# Side-chain variants of a minibinder against SdhE

A surface that mixes nonpolar side chains with amides, hydroxyls and lysines poses a chemical problem: a binder must cover the greasy parts while compensating the polar groups for any water it displaces. The site examined here, on the FAD assembly factor SdhE from Wigglesworthia glossinidia brevipalpis, presented this mixture across helices and adjoining loops.

Target sequence: MKIKNKSMVYWSCRRGMLELDIIINNFFKKEFDFLSNKEKIFFVNMLSYDDIYLYKCLIFNYEPKNKKIKKIIKLIKRSSFSFS

Starting minibinder, 93 residues: SLSDEEKEGYYQILAKMSHDELVAASYDIIDTTESAGVLVELVIIIILAFQVLLPRNRGNKAAYDRSGEALEDVVDYALENDDELLAEEAANN

Predicted complex (target, then binder):
Amino acid sequence: MKIKNKSMVYWSCRRGMLELDIIINNFFKKEFDFLSNKEKIFFVNMLSYDDIYLYKCLIFNYEPKNKKIKKIIKLIKRSSFSFS
Amino acid sequence: SLSDEEKEGYYQILAKMSHDELVAASYDIIDTTESAGVLVELVIIIILAFQVLLPRNRGNKAAYDRSGEALEDVVDYALENDDELLAEEAANN
Repeated sequence: MKIKNKSMVYWSCRRGMLELDIIINNFFKKEFDFLSNKEKIFFVNMLSYDDIYLYKCLIFNYEPKNKKIKKIIKLIKRSSFSFS
Repeated sequence: SLSDEEKEGYYQILAKMSHDELVAASYDIIDTTESAGVLVELVIIIILAFQVLLPRNRGNKAAYDRSGEALEDVVDYALENDDELLAEEAANN
């Protein structure tokens, strides 16, 4: 199996919390290749944040202050909950 | 576009760097990369390398915060350069 940027990002998507792992991994598989260059950078930057912080943003609706994080959290929520 | 071997090579080197080394290397890479597509690939690798650095500083709040702020600054800088490279590419096409 060849090592690619997408493969390296995939391993960074793995989270210790099941709910996060499911949401982030599904978004990555479904959407990552179709993200713009900026949105790809926003996504990978978001993965630098710990599980507790990301859980707050994605599950508990905490509003992140960082503009880059705010944009990508919004995209993930739209993808995960599009028919709600 | 970078080969898979080139990407792995960049990552292995960057992921072993100290805070100061990684920050300096990151700005140098951003400043010297001329292709928007290659720049995006390298910025992703830079961020992945910071993901190795940040946990090493978890027990030191000041060091952790400094490295986190540096990552945000590097990403902001790259996005400014990415816009310029994309604008140049569009003008040439």

All structures and effects described here were predicted, and none rested on measurement.

In the starting model, binder helix 3 lay across target M8, I41 and V44, helix 4 faced target K38, Y49 and K68, and helix 1 met the target's N-terminal region. At each step, a script introduced mutations into the parent sequence, meaning the best design up to that point, and the variant was compared with it. Target residues are always labelled as such; all others belong to the binder.

## Helix 3 and its neighbouring helices

In step 1, I45T appeared neutral for predicted binding. I45 had only grazed target N5 and M8, and threonine kept a marginal contact with the asparagine, suggesting that this position contributed little packing. Elsewhere, D4 and E5 gained salt bridges to target K4 and K2, respectively, while L48 lost target V44. The parent sequence was retained.

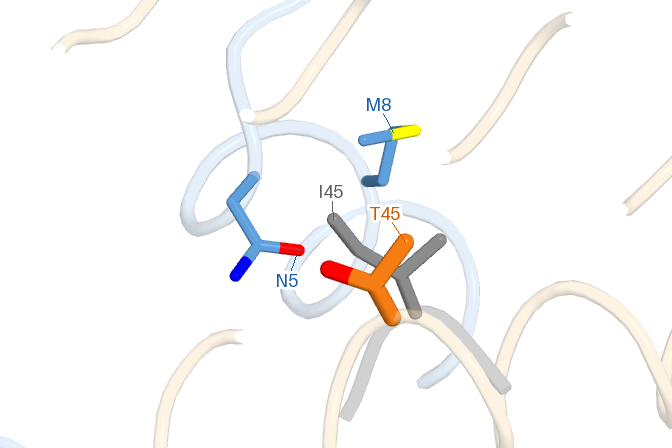
I45T near target N5 and M8, with the old side chain in gray, the new one in orange and target residues in blue. Each close-up shows one of several predicted models, with close polar atoms joined by dashes; the text follows the consensus of the predictions, so the two can differ.

In step 2, V40L/L54Q/E72W strongly disfavored modelled binding and was discarded. E72 had hydrogen-bonded to target N45, Y49 and N66 and formed a salt bridge with target K68. Tryptophan packed broadly there but, of these bonds, kept only that to target Y49. L40 additionally reached target I41, and Q54 settled against target S48. Losing the carboxylate plausibly outweighed the added packing, although no mutation was isolated.

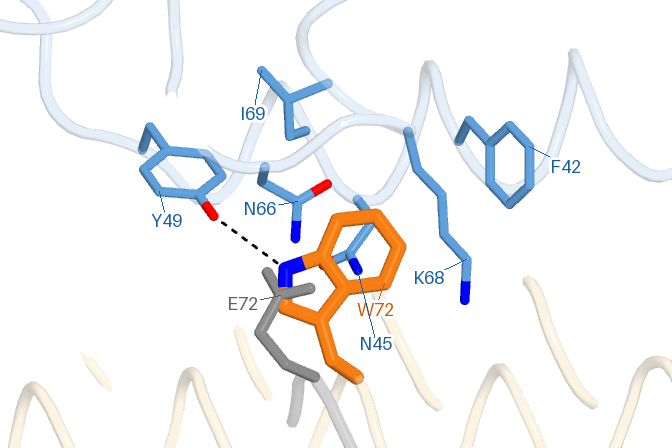
E72W among target F42, N45, Y49, N66, K68 and I69.

The G37D variant of step 3 was predicted to be a slightly stronger binder and became the parent sequence. Glycine had made no stable target contact, and aspartate only brushed target N37. The contacts explained little, but replacing a flexible glycine may have steadied helix 3.

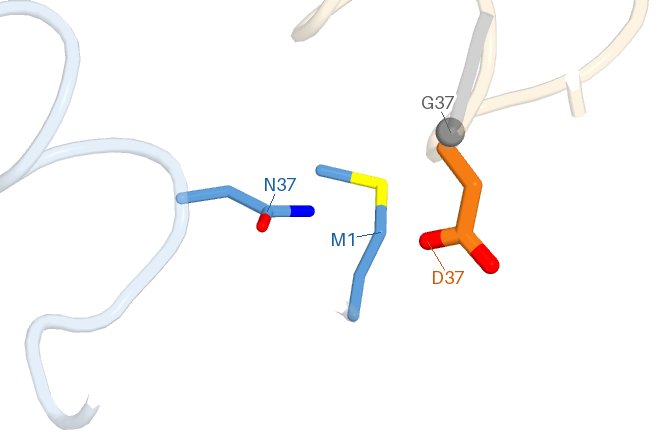
G37D near target M1 and N37.

Step 4 introduced K7Y/L71G/E72R; computed affinity worsened, and the set was dropped. Arginine rested against target Y49 without the polar bonds of E72, and its charge was probably ill suited to the vicinity of target K68. G71 gave up leucine's faint contacts with target N45 and S48 and may have loosened helix 4. Position 7 shifted from target N5 to target K2.

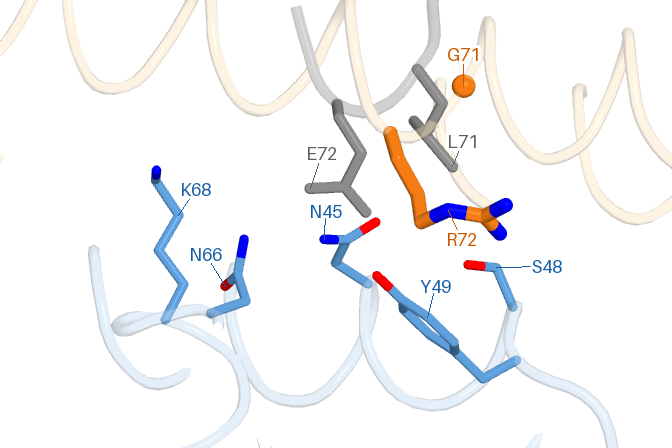
E72R and L71G with target N45, S48, Y49, N66 and K68.

Given E41Y in step 5, binding was expected to diminish, so glutamate was kept. E41 had skimmed target N5, whereas tyrosine found no steady partner. The binder shifted on the target, Q51 lost its hydrogen bond to target S48, and L79 left target I41 and F42. The cost therefore seemed indirect, with no clear local cause.

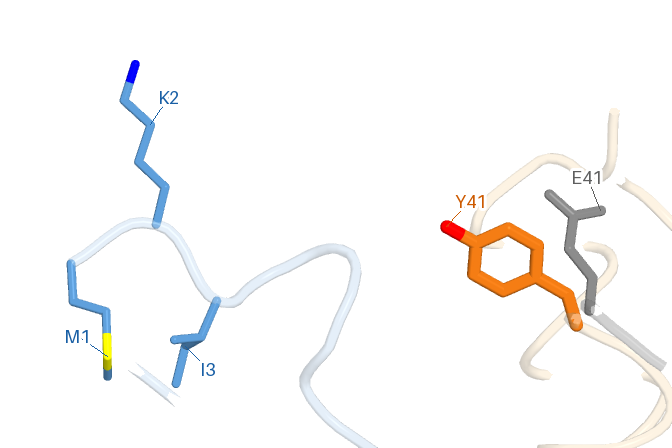
E41Y with target M1, K2 and I3.

## The nonpolar centre and its borders

In step 6, I47V/L48H/V75N made the design bind far worse in the prediction and was rejected. In the parent sequence, I47 had covered target V44 and N45, L48 had met target M8, V9 and V44, and V75 had leaned on target K68. The variant could not be placed reliably, so its contacts were unknown. Smaller or more polar side chains may have undermined this nonpolar packing.

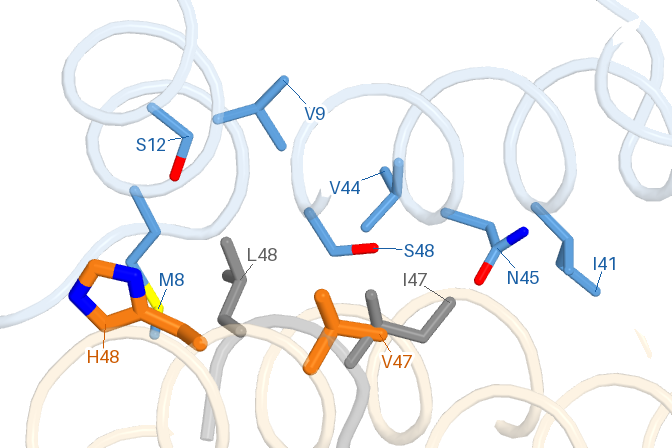
L48H and I47V with target M8, V9, S12, I41, V44, N45 and S48.

In step 7, V40A/V43T/G68F appeared to boost predicted binding, and all three mutations were carried forward. Where glycine had offered no steady contact, F68 lay against target S48 and Y49. A40 kept target N37 but released target I41, which T43 contacted as valine had, and D37 gained a hydrogen bond to target N37. New aromatic packing and extra room near the asparagine were both plausible contributors, but their effects were not separated.

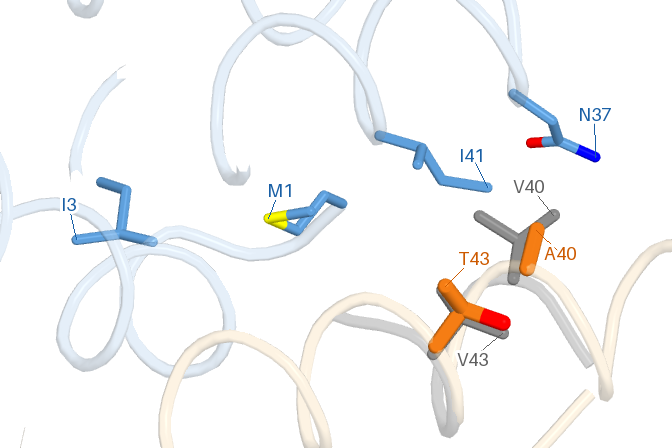
V40A and V43T with target M1, I3, N37 and I41.

In step 8, A40Y/L48W/L79Y heavily disfavored computed binding and was not adopted. Y40 reached beyond target N37 to target K4, K40 and I41. W48 traded target V44 for target I3 and K4, while Y79 traded target K68 for target K38. The D37 hydrogen bond disappeared, as did packing of Y11 on target M8 and I44 on target V44, suggesting that the bulky rings together disturbed the fit.

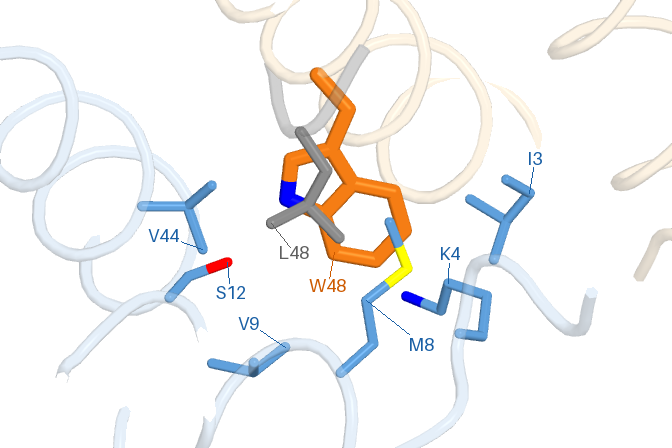
L48W with target I3, K4, M8, V9, S12 and V44.

The D37I/Y64S/L71T variant of step 9 was modelled as a much weaker binder and was set aside. Isoleucine could not reproduce the D37 side-chain hydrogen bond to target N37. Y64 and L71 had only lightly touched the target around its S48, so they may have served mainly to support the binder's fold. Without a dependable model of the complex, this remained conjecture.

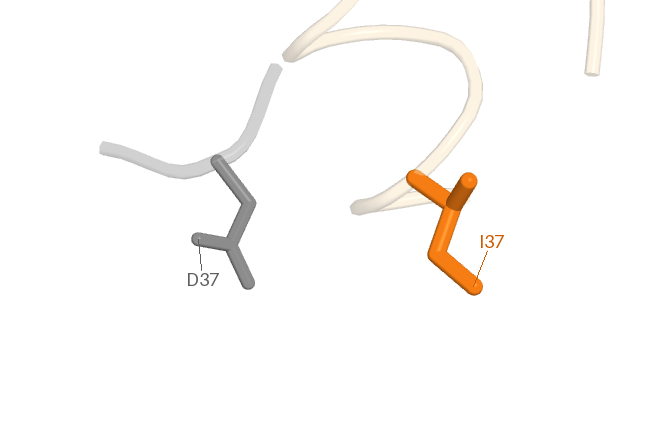
D37I, with the old binder superimposed on the new pose.

## The polar patch around target S48 and Y49

Step 10 introduced Q51L/E72Y/D83N; predicted affinity fell, and the parent sequence stood. Q51 had hydrogen-bonded to target S12, S48 and the backbone of target V44, whereas leucine simply packed against target L47 and S48. Y72 replaced the glutamate's bonds with hydrogen bonds to target S48 and the backbone of target N45. N83 held target K38 by a hydrogen bond instead of a salt bridge. Reduced charge pairing with the target's lysines was a possible cause.

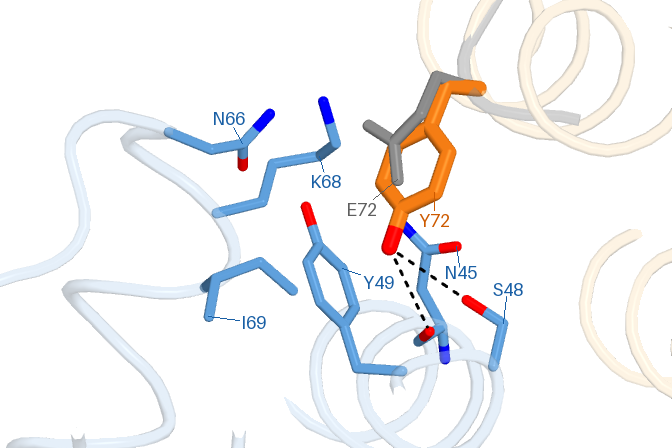
E72Y with target N45, S48, Y49, N66, K68 and I69.

With D4Q/Q51L in step 11, binding was expected to be essentially unaltered, and neither mutation was kept. L51 again exchanged hydrogen bonds for packing on target L47 and S48. Q4 bonded to the backbone of target K4 and rested on target N5, both of which D4 had scarcely reached. Either leucine was an adequate substitute or Q4 offset its cost; the comparison pointed toward E72Y/D83N in the preceding decline without proving it.

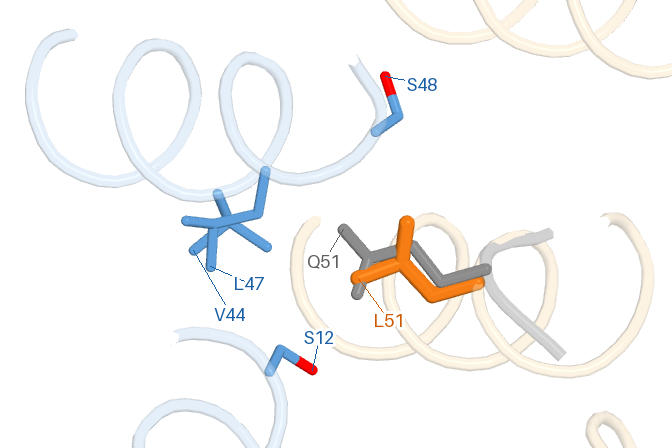
Q51L with target S12, V44, L47 and S48.

In step 12, A36Q/Q51H/F68Y made modelled binding far worse and was discarded. Of the Q51 hydrogen bonds, histidine preserved only that to target S12. Q36 remained marginal at target N37, and Y68 packed on target S48 and Y49 as phenylalanine had. E72, however, lost its hydrogen bonds to target Y49 and N66, suggesting a disturbance across the polar patch.

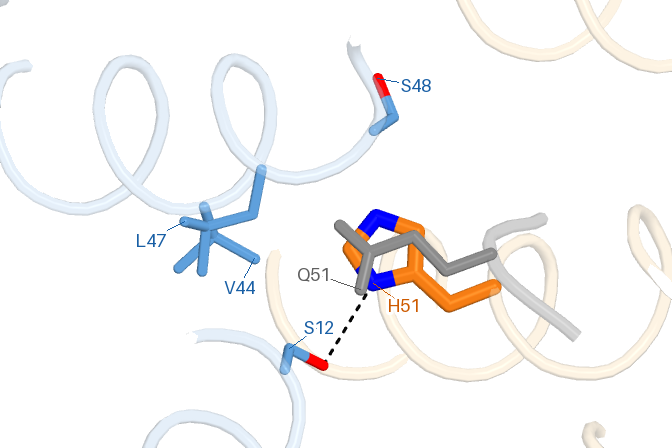
Q51H with target S12, V44, L47 and S48.

In step 13, A40M/E72W/L79R appeared to compromise predicted binding severely and was rejected. W72 again kept only the bond to target Y49 from the glutamate's polar network. R79 lost leucine's contact with target I41 and brought a positive charge close to target K68. M40 added packing on target I41, while D37 lost its hydrogen bond. Unfavorable electrostatics around target K68 probably contributed.

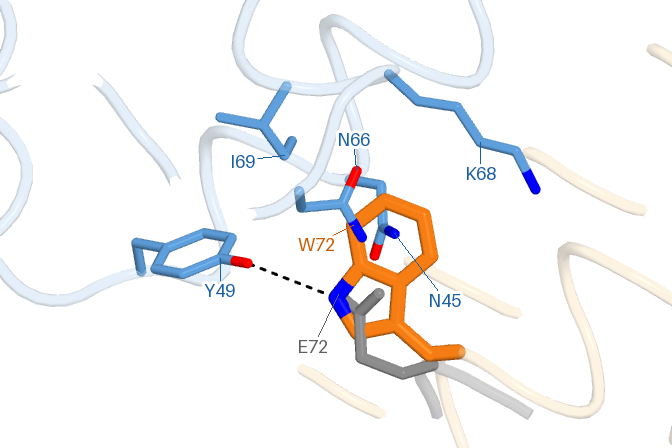
E72W with target N45, Y49, N66, K68 and I69.

In step 14, T43M/Q51V strongly disfavored computed binding and was dropped. Methionine lost the contact T43 had made with target I41, and valine touched target L47 and S48 without glutamine's hydrogen bonds. D37 and A40 also lost their contacts with target N37. A short, β-branched residue may have fitted position 51 less well than leucine, but T43M could equally have been responsible.

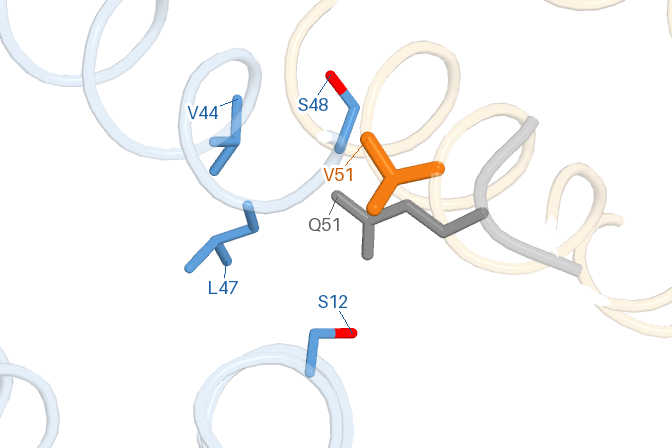
Q51V with target S12, V44, L47 and S48.

## Helix 1 and the main binding face

The K7S/V75Q variant of step 15 was predicted to bind about as well as the parent sequence, which it did not replace. Serine weakened the contact K7 had made with target N5. Q75 kept valine's packing on target K68, reached target I41 and hydrogen-bonded to target N45, while E72 lost its bond to target N66. Gains and losses may have cancelled.

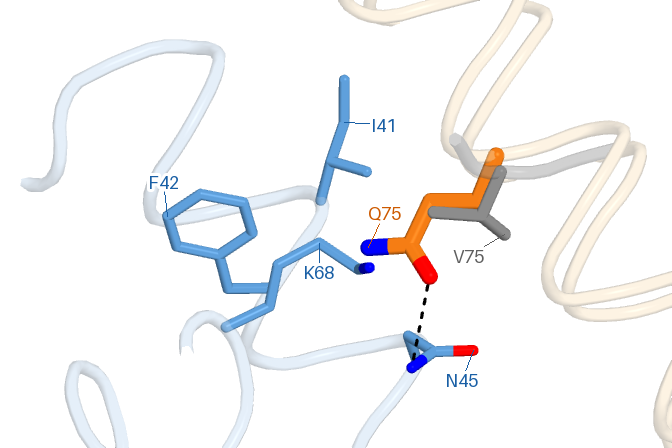
V75Q with target I41, F42, N45 and K68.

Step 16 introduced Y11F/L79T; modelled affinity was roughly maintained, and the pair was not carried forward. F11 covered target M8 as tyrosine had, suggesting that the hydroxyl was dispensable. T79 retained target I41 and F42 and contacted target K38 in place of target K68. The salt bridge from D83 to target K38 disappeared without an evident net cost.

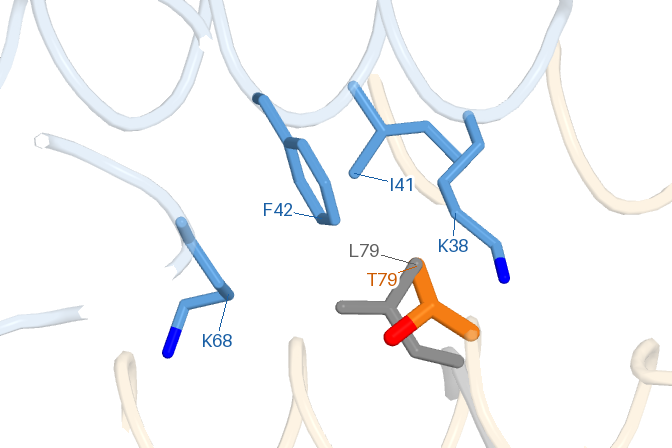
L79T with target K38, I41, F42 and K68.

Given Q51Y in step 17, binding was expected to be greatly diminished, so glutamine stayed. Tyrosine packed against target S12, L47 and S48 and bonded to the backbone of target L47, but the original hydrogen bonds were gone. Nearby, binder L48 lost target V9 and V44. Because leucine had been tolerated without those bonds alongside D4Q, the ring's bulk seemed the likelier difficulty.

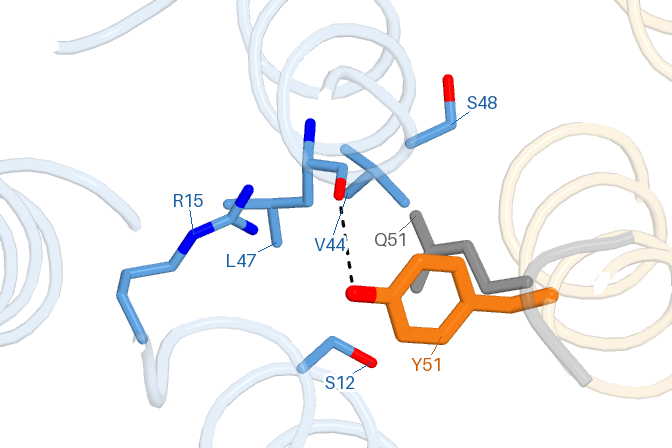
Q51Y with target S12, R15, V44, L47 and S48.

In step 18, K7Y/D37Q made the design bind better in the prediction, and both mutations were kept. Y7 lay against target N5 as lysine had, Q37 preserved the hydrogen bond to target N37, and L79 regained target K38. Such similar contacts did not readily explain the gain. K7Y had also appeared in step 4, which hinted that its companions had caused that decline.

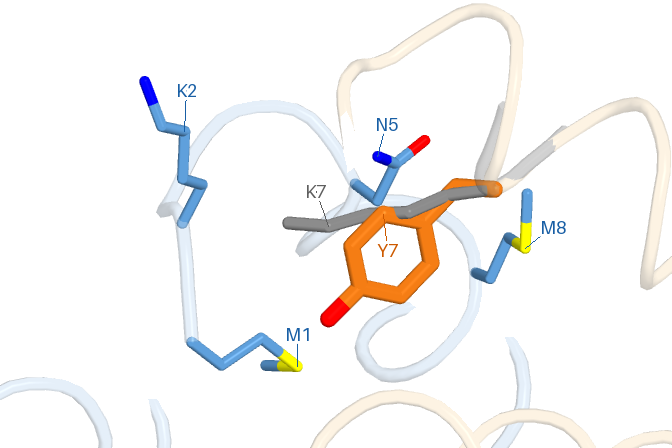
K7Y with target M1, K2, N5 and M8.

## The interface as a whole

The best design carried K7Y/G37Q/V40A/V43T/G68F relative to the start. It ranked far above the starting sequence in predicted binding, and its interface was modelled with confidence.

Final sequence: SLSDEEYEGYYQILAKMSHDELVAASYDIIDTTESAQVLAELTIIIILAFQVLLPRNRGNKAAYDRSFEALEDVVDYALENDDELLAEEAANN

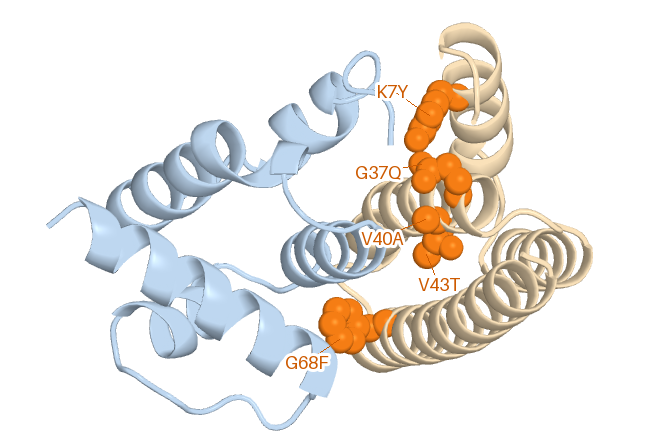
The final complex, with the target in pale blue, the binder in pale orange and side chains that differ from the start as orange spheres.

The predictions favored a nonpolar centre, with binder I44, I47 and L48 covering target M8, V9, I41 and V44, supported by L79 on target I41 and F42. Beside it, they favored a carboxylate at position 72, bonded to target N45, Y49, N66 and K68, and glutamine at 51, bonded to target S12, S48 and the backbone of target V44. D76 and D83 paired with target lysines, although neither was varied alone. At the edges, the preferred combination had aromatic residues at 7 and 68, small residues at 40 and 43, and a hydrogen-bonding partner for target N37 at 37. Leucine at 51, glutamine at 75 and threonine at 79 were each tolerated alongside another mutation.

The clearest substitutions to avoid were tyrosines at 41 and 51, each unfavorable alone. On evidence from combined mutations only, the predictions also argued against aromatic or positive residues at 72, histidine or valine at 51, histidine or tryptophan at 48, large side chains at 40 and 43, and arginine at 79 beside target K68.